# Side-chain changes in a minibinder against a four-helix bundle protein

The binder covers a helical surface of its target, a four-helix bundle protein from Acidobacteriota, where nonpolar side chains lie among glutamates and arginines.

Target sequence: MAAPELLERTHVFALAVLRFCRRLPHSPEAREAAAQLRRAANSVRSNYRAARRGRSRAEFQAKLGIVFEEADECAGWLEYLRDGNIRHDPALVEEARALARIFAKAVKTTRANTIRLRNLPSS

Starting 94-residue minibinder: DPYLDVVRGSLEDQRAEFVQIEAAGRSGELSPDGRRAALEDLVEEVEFVLEAAKLILDRIRAETGDDLDDPAYRRFAAVRAEVRALLARVRAAV

Predicted complex (target, then binder):
Amino acid sequence: MAAPELLERTHVFALAVLRFCRRLPHSPEAREAAAQLRRAANSVRSNYRAARRGRSRAEFQAKLGIVFEEADECAGWLEYLRDGNIRHDPALVEEARALARIFAKAVKTTRANTIRLRNLPSS
Amino acid sequence: DPYLDVVRGSLEDQRAEFVQIEAAGRSGELSPDGRRAALEDLVEEVEFVLEAAKLILDRIRAETGDDLDDPAYRRFAAVRAEVRALLARVRAAV
């Protein structure tokens, strides 16, 4: 993986989400979306950080699954705000989707490796 | 550089927020407890930006073999210095 370090990428993503939320109006629907969006974005960062420190393959895989779900949730809230004509940041939506795809692929790869190891011939 | 834009933009937002908190404290719009809580939250937000800058600089150093004269390193190091200065000022105000 020669791409930028995902640790920094997920951290910068969470920061960009915080900046986006600062610019939202204070209406009840925007406040709720902002709270959920901030929680989800911080969860992407923190769970990926935890996955890097994981003590087992199963814990690593579980944490990556959470990172995927939370990145996908970020995209959903950003699209909710766009569709409600509250605020739209197309680059941020695109990044949330990209992170979700990266972590969906990582979970799939980890799962395939586990199956392959179980199916190796006995020695 | 979109990473620089995010970090620098966050720093600018935080500088403006610090000014606003201090003005609200002077005017009485914020109680002393409200001012302190807002500054403590701001400390955490500035620390969050500082960690982003650290992670980015660590990557640049790894990629360039610690070339501290690399233009990307210089730009992010300058921003990190500004973030550190703001953090010190906000902490002193708490």

The binder's first two helices face a patch around target Val12, Leu15 and Leu18, bordered by Glu8, His11, Arg19, Arg22, Arg23, Arg45 and Arg49. All structures and effects are computed, not measured, and come from comparing predicted interfaces. Each round changes the parent, the best design so far, which is kept unless a variant surpasses it. Changed residues always belong to the binder.

## Round 1

Phe48His with Arg59Asn, both in helix 2, is predicted to be harmless. Phe48 touches target His11, Ala14, Leu15, Leu18 and Arg45, and hydrogen-bonds to His11 through its backbone; histidine keeps only Arg45. Asn59 still touches target Glu8 but loses the salt bridge. The contacts do not explain this tolerance, and the parent stays.

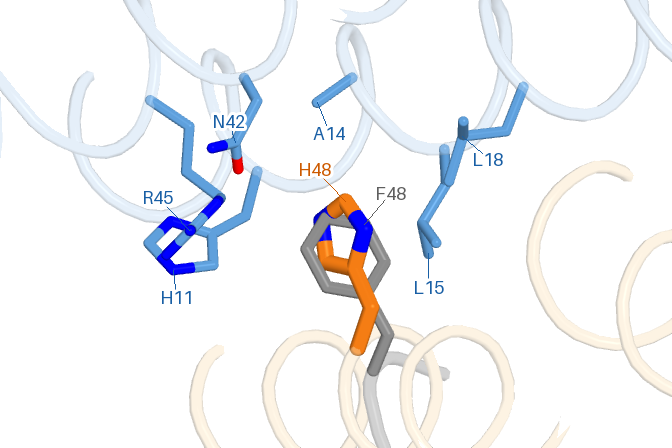
Phe48His beside target His11, Leu15, Leu18 and Arg45, with the old side chain gray, the new one orange and target residues blue. Only one of the repeated predictions is pictured each time, with dashes for its possible hydrogen bonds; a bond that most other predictions lack is treated as absent in the text.

## Round 2

Tyr3Asp with Phe18Leu, in helix 1, is expected to hurt greatly. Tyr3 rests on target Glu8 and Val12, whereas Phe18 has no consistent contact. The variant cannot be placed reliably, perhaps because aspartate brings negative charge near Glu8.

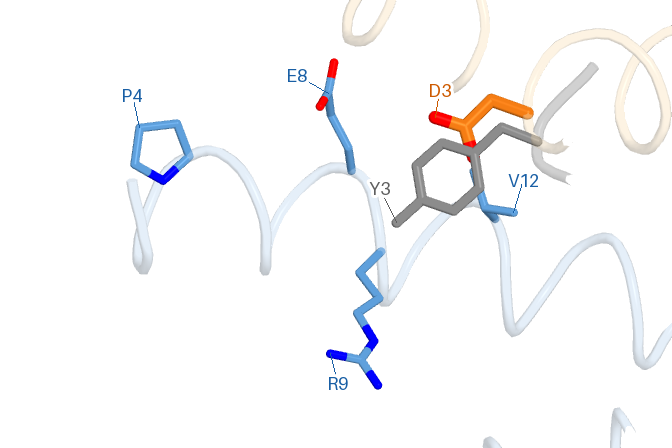
Tyr3Asp with target Glu8, Arg9 and Val12.

## Round 3

With Val7Phe and Gly9Glu, the design is predicted to bind much more weakly. These helix 1 positions only graze target Leu15 and Arg19, respectively. Glutamate might seem to complement arginine, yet no dependable complex emerges, and the parent's slight contacts do not say why.

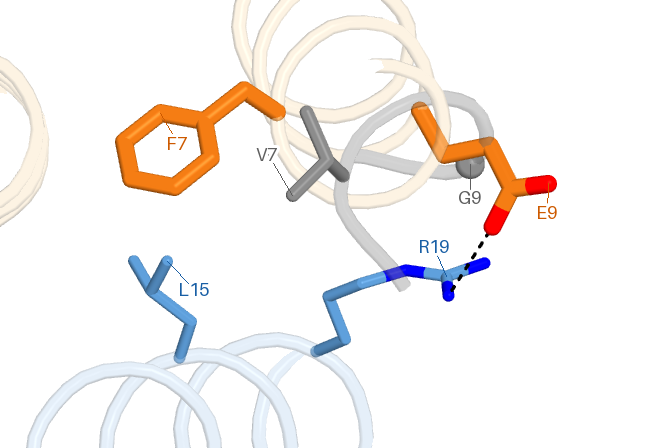
Val7Phe and Gly9Glu with target Leu15 and Arg19.

## Round 4

Ser10Trp with Ile56Lys is predicted to be very harmful. Ser10 sits against target Leu15 and Arg19, while Ile56 brushes Glu8 and Val12. The variant's placement is uncertain; tryptophan may be too large, or lysine too polar beside Val12.

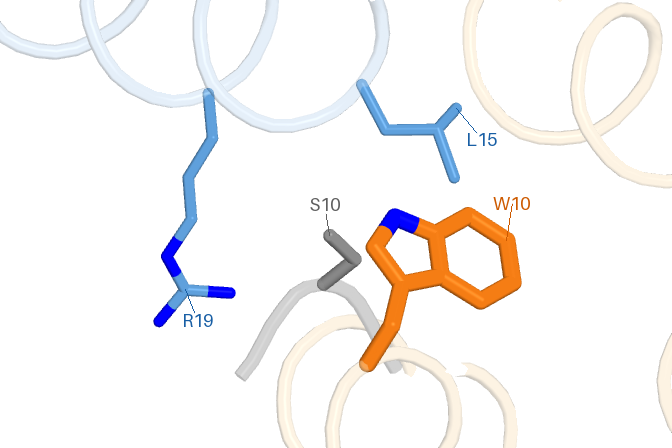
Ser10Trp with target Leu15 and Arg19.

## Round 5

Glu45Asp and Arg59Glu give what is expected to be a far weaker binder. In the parent, these helix 2 residues form salt bridges to target Arg22 and Glu8, respectively. No convincing arrangement remains, plausibly because aspartate has less reach and Glu59 would repel Glu8.

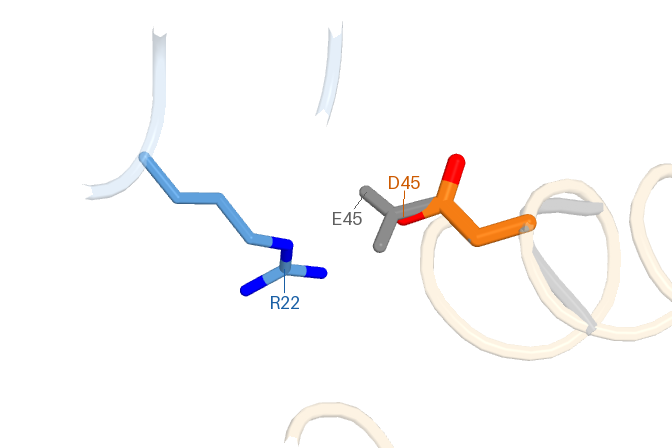
Glu45Asp near target Arg22, with the variant overlaid on the parent's pose.

## Round 6

Phe48Tyr with Glu51Gln is expected to hurt, and the resulting complex is uncertain. Tyrosine brings a hydroxyl toward target Leu15 and Leu18. Glu51, in helix 2, touches target His11 and pairs with Arg49, an ionic bond that neutral glutamine cannot make. Either change could be responsible.

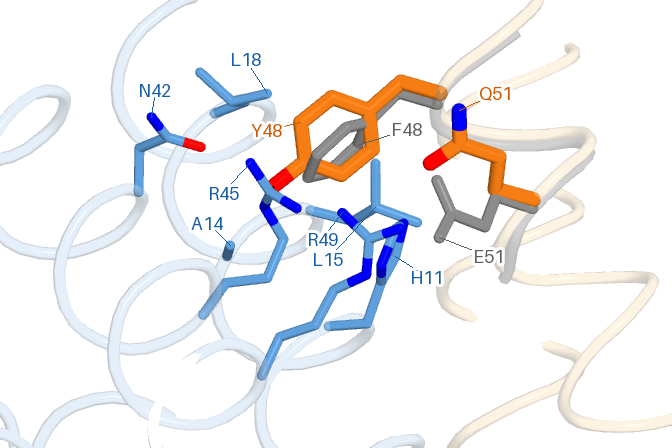
Phe48Tyr and Glu51Gln with target His11, Leu15, Leu18, Arg45 and Arg49.

## Round 7

Ser10Thr with Asp13Ser is predicted to weaken binding greatly, leaving no trustworthy pose. Asp13, in helix 1, forms salt bridges with target Arg19 and Arg23. Serine removes that charge, a likely cost, though threonine's extra methyl near Leu15 may also matter.

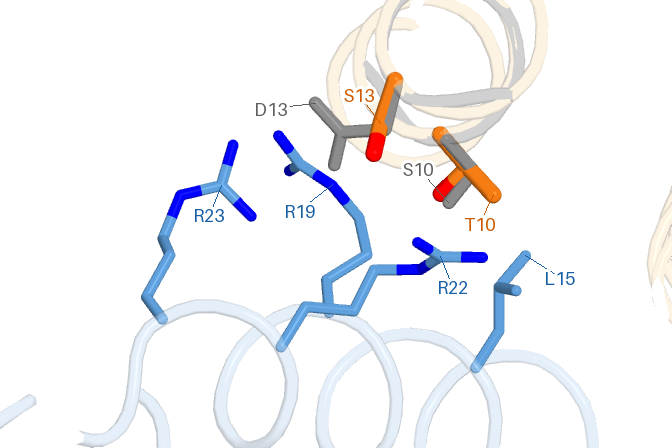
Ser10Thr and Asp13Ser near target Leu15, Arg19 and Arg23, overlaid on the parent's pose.

## Round 8

Gly9Asp with Glu51Gln is expected to be very harmful, and the binder finds no clear position. An acid added near target Arg19 apparently cannot replace the one removed from Arg49. Aspartate may also be unfavorable itself, as it suits mid-helix positions poorly.

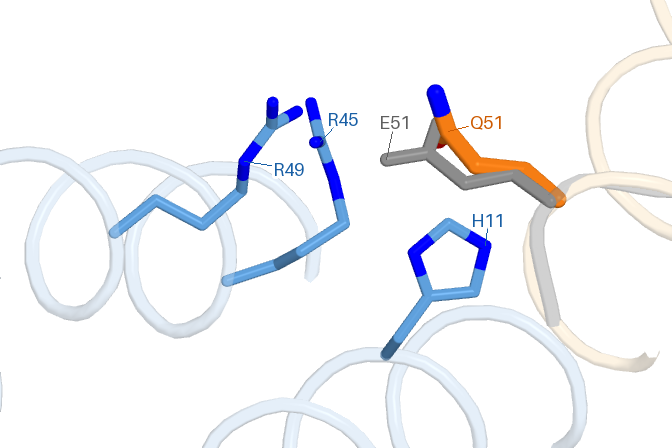
Glu51Gln with target His11, Arg45 and Arg49.

## Round 9

The variant carrying Tyr3Leu and Asp13Trp is predicted to bind far more weakly. Leucine removes the ring lying on target Glu8 and Val12, and tryptophan puts uncharged bulk where aspartate pairs with Arg19 and Arg23. Without a reliable structure, the lost charge is only a plausible cause.

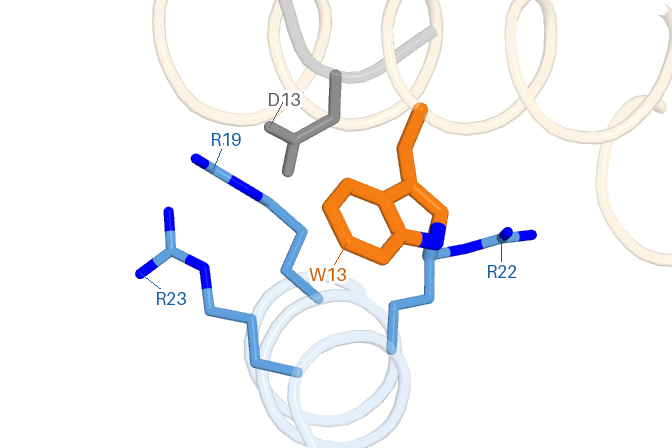
Asp13Trp with target Arg19, Arg22 and Arg23.

## Round 10

Val6Leu with Leu55His is expected to hurt severely. Val6, in helix 1, meets target Val12, Leu15 and Ala16; Leu55, in helix 2, meets Leu7 and His11. The new interface is unresolved. Leucine preserves nonpolar character, whereas polar histidine may suit Leu7 poorly.

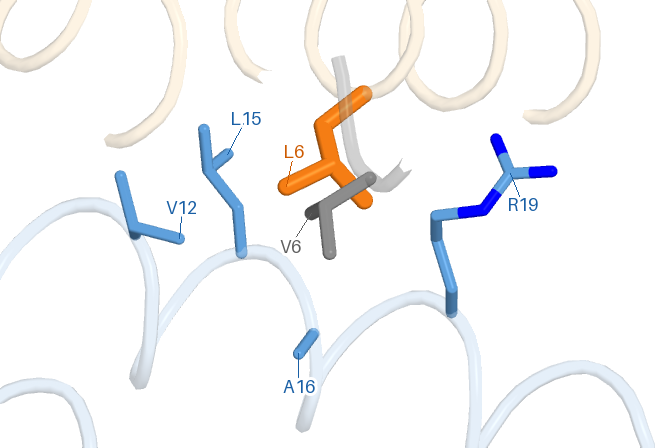
Val6Leu with target Val12, Leu15, Ala16 and Arg19.

## Round 11

Val6Lys with Glu51Gln is expected to yield a much weaker binder, with no credible placement. Lysine would put positive charge on the nonpolar patch near target Arg19, while glutamine again gives up the pairing with Arg49.

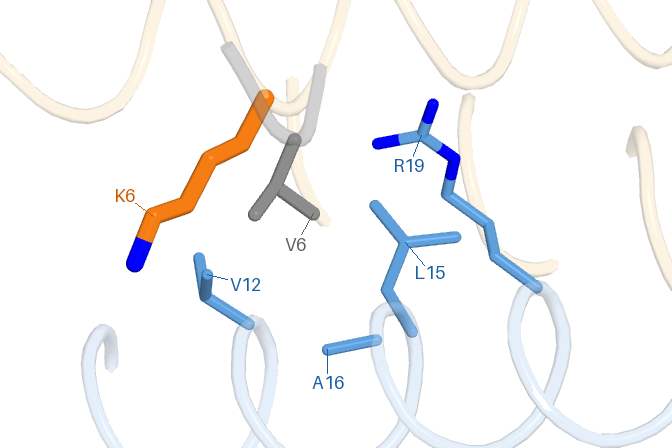
Val6Lys with target Val12, Leu15, Ala16 and Arg19.

## Round 12

Phe48Leu with Glu51Pro is predicted to be highly harmful, and no dependable pose results. Leucine offers target Leu15 and Leu18 less surface. Proline removes the charge facing Arg49 and, lacking a backbone amide hydrogen, probably distorts helix 2.

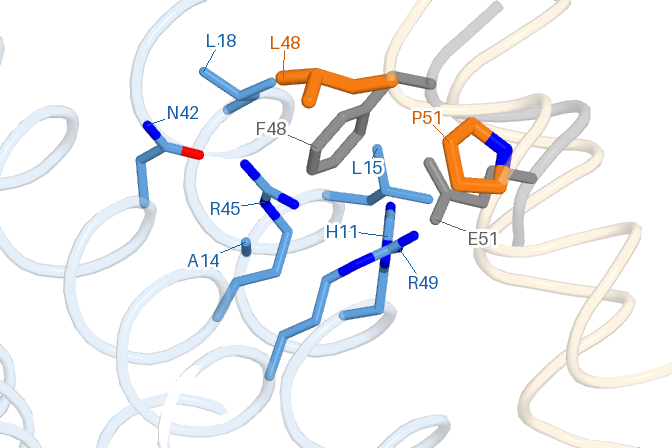
Phe48Leu and Glu51Pro with target His11, Leu15, Leu18, Arg45 and Arg49.

## Round 13

With Val6Leu and Ala52Val, the design is predicted to bind much more tightly. Leu6 keeps target Val12, Leu15 and Ala16 and also reaches Arg19. Position 52, in helix 2, extends from His11 alone to Leu15 as well. Target His11 gains a hydrogen bond from binder Glu51 and loses the one to Phe48's backbone.

Together, the larger nonpolar side chains probably fill the space around Leu15 better. The result also suggests that Leu55His was the liability in round 10. This variant becomes the parent.

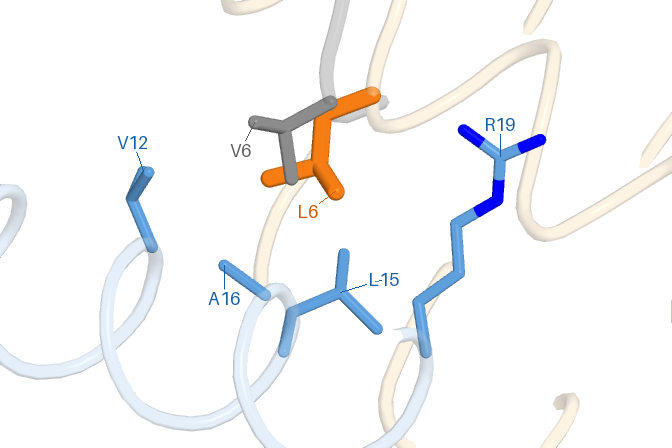
Val6Leu with target Val12, Leu15, Ala16 and Arg19.

## Round 14

Val49Met with Ile56Asp, both in helix 2, is expected to hurt badly. In the parent, Val49 touches target Leu15 and Ile56 touches Glu8. The variant's position is doubtful; methionine may crowd Leu15, and aspartate may repel Glu8.

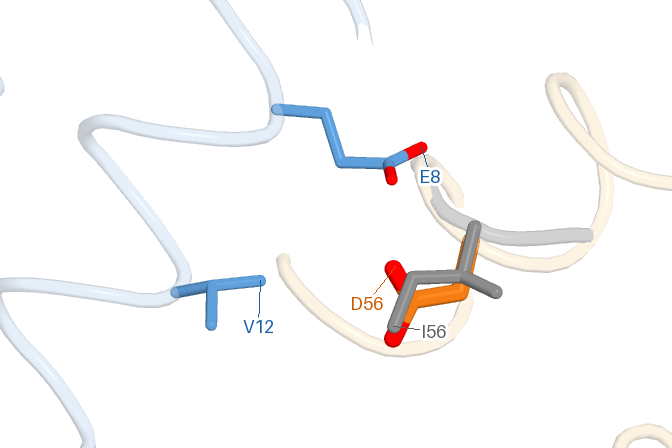
Ile56Asp near target Glu8 and Val12, overlaid on the parent's pose.

## Round 15

Asp13Thr with Phe48Tyr is predicted to give far weaker binding. Tyr48 retains phenylalanine's contacts and adds a hydrogen bond to the backbone of target His11. Thr13 still touches Arg22 but loses the salt bridges to Arg19 and Arg23, which is the most visible explanation.

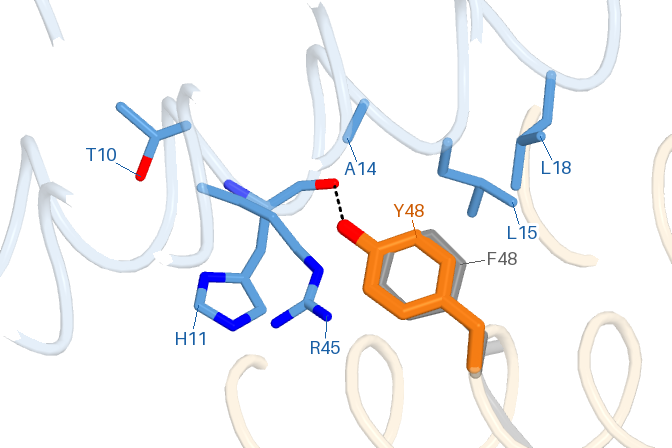
Phe48Tyr with target His11, Ala14, Leu15, Leu18 and Arg45.

## Round 16

Tyr3Arg with Ala72Gln is predicted to be helpful. Arg3 keeps the contact with target Val12 and forms a salt bridge to Glu8, which tyrosine merely touches. Binder Ile56 gains contact with Val12, and Arg59 with Glu5. Position 72, in helix 3, has no consistent contact before or after, so the new charge pair is the likelier, though untested, cause. Both changes pass into the new parent.

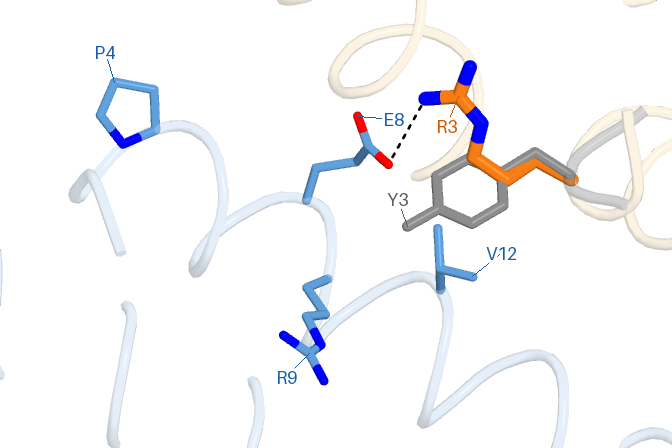
Tyr3Arg with target Glu8, Arg9 and Val12.

## Round 17

Val7Phe with Glu51Tyr is expected to make a weaker binder. Phe7 now lies against target Leu15, but binder Val49 and Val52 lose that residue and Leu6 loses Val12, suggesting that the ring displaces existing packing. Tyr51 still touches target His11, without glutamate's hydrogen bond or its salt bridge to Arg49.

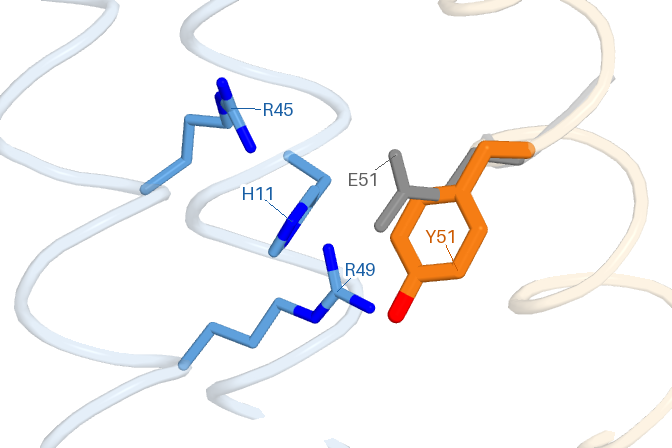
Glu51Tyr with target His11, Arg45 and Arg49.

## Round 18

Phe48Tyr with Ile56Asn is expected to hurt greatly, and the complex is no longer predicted with confidence. Both add polarity, at position 48 near target Leu15 and Leu18, and at position 56 near Glu8 and Val12. Their effects cannot be separated.

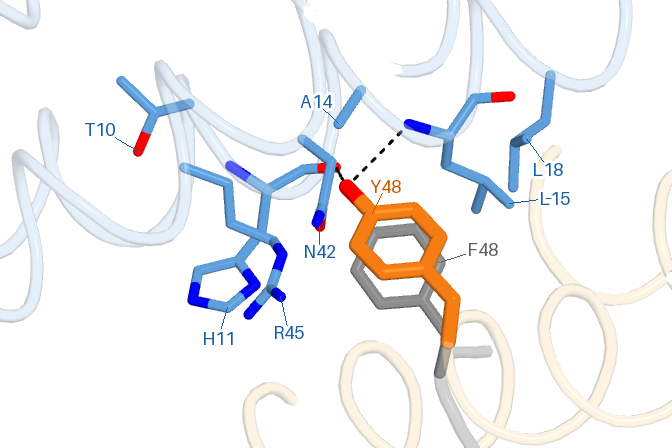
Phe48Tyr with target His11, Ala14, Leu15, Leu18 and Arg45.

## The final design and what the target favors

The best design comes from round 16 and carries Tyr3Arg, Val6Leu, Ala52Val and Ala72Gln. Its interface is confidently modelled, and it is predicted to bind much more tightly than the starting design.

Final sequence: DPRLDLVRGSLEDQRAEFVQIEAAGRSGELSPDGRRAALEDLVEEVEFVLEVAKLILDRIRAETGDDLDDPQYRRFAAVRAEVRALLARVRAAV

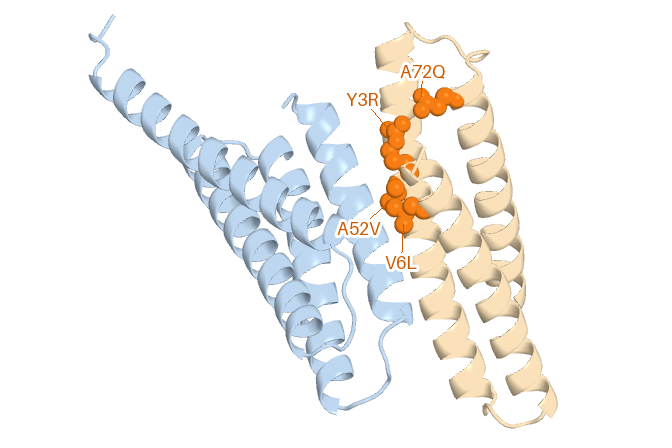
The final complex, with the target pale blue, the binder pale orange and side chains that differ from the start as orange spheres.

The predictions favor a nonpolar center with complementary charges around it. Binder Leu6, Phe48, Val49 and Val52 surround target Leu15, while Leu55 covers Leu7 and Ile56 covers Val12. Modest enlargement at positions 6 and 52 together gives the largest predicted gain.

At the edges, the favored design has acids facing the target's arginines: Asp13 for Arg19 and Arg23, Glu17 and Glu45 for Arg22, and Glu51 for Arg49. Binder Arg3 and Arg59 face target Glu8, although Arg59Asn is tolerated alongside Phe48His.

Because every change is tested in a pair, the cautions remain inferences. The predictions argue against removing the acids at positions 13 and 51, placing acids near target Glu8, putting bulky rings at positions 7 and 10, and introducing polar side chains at positions 6, 55 and 56.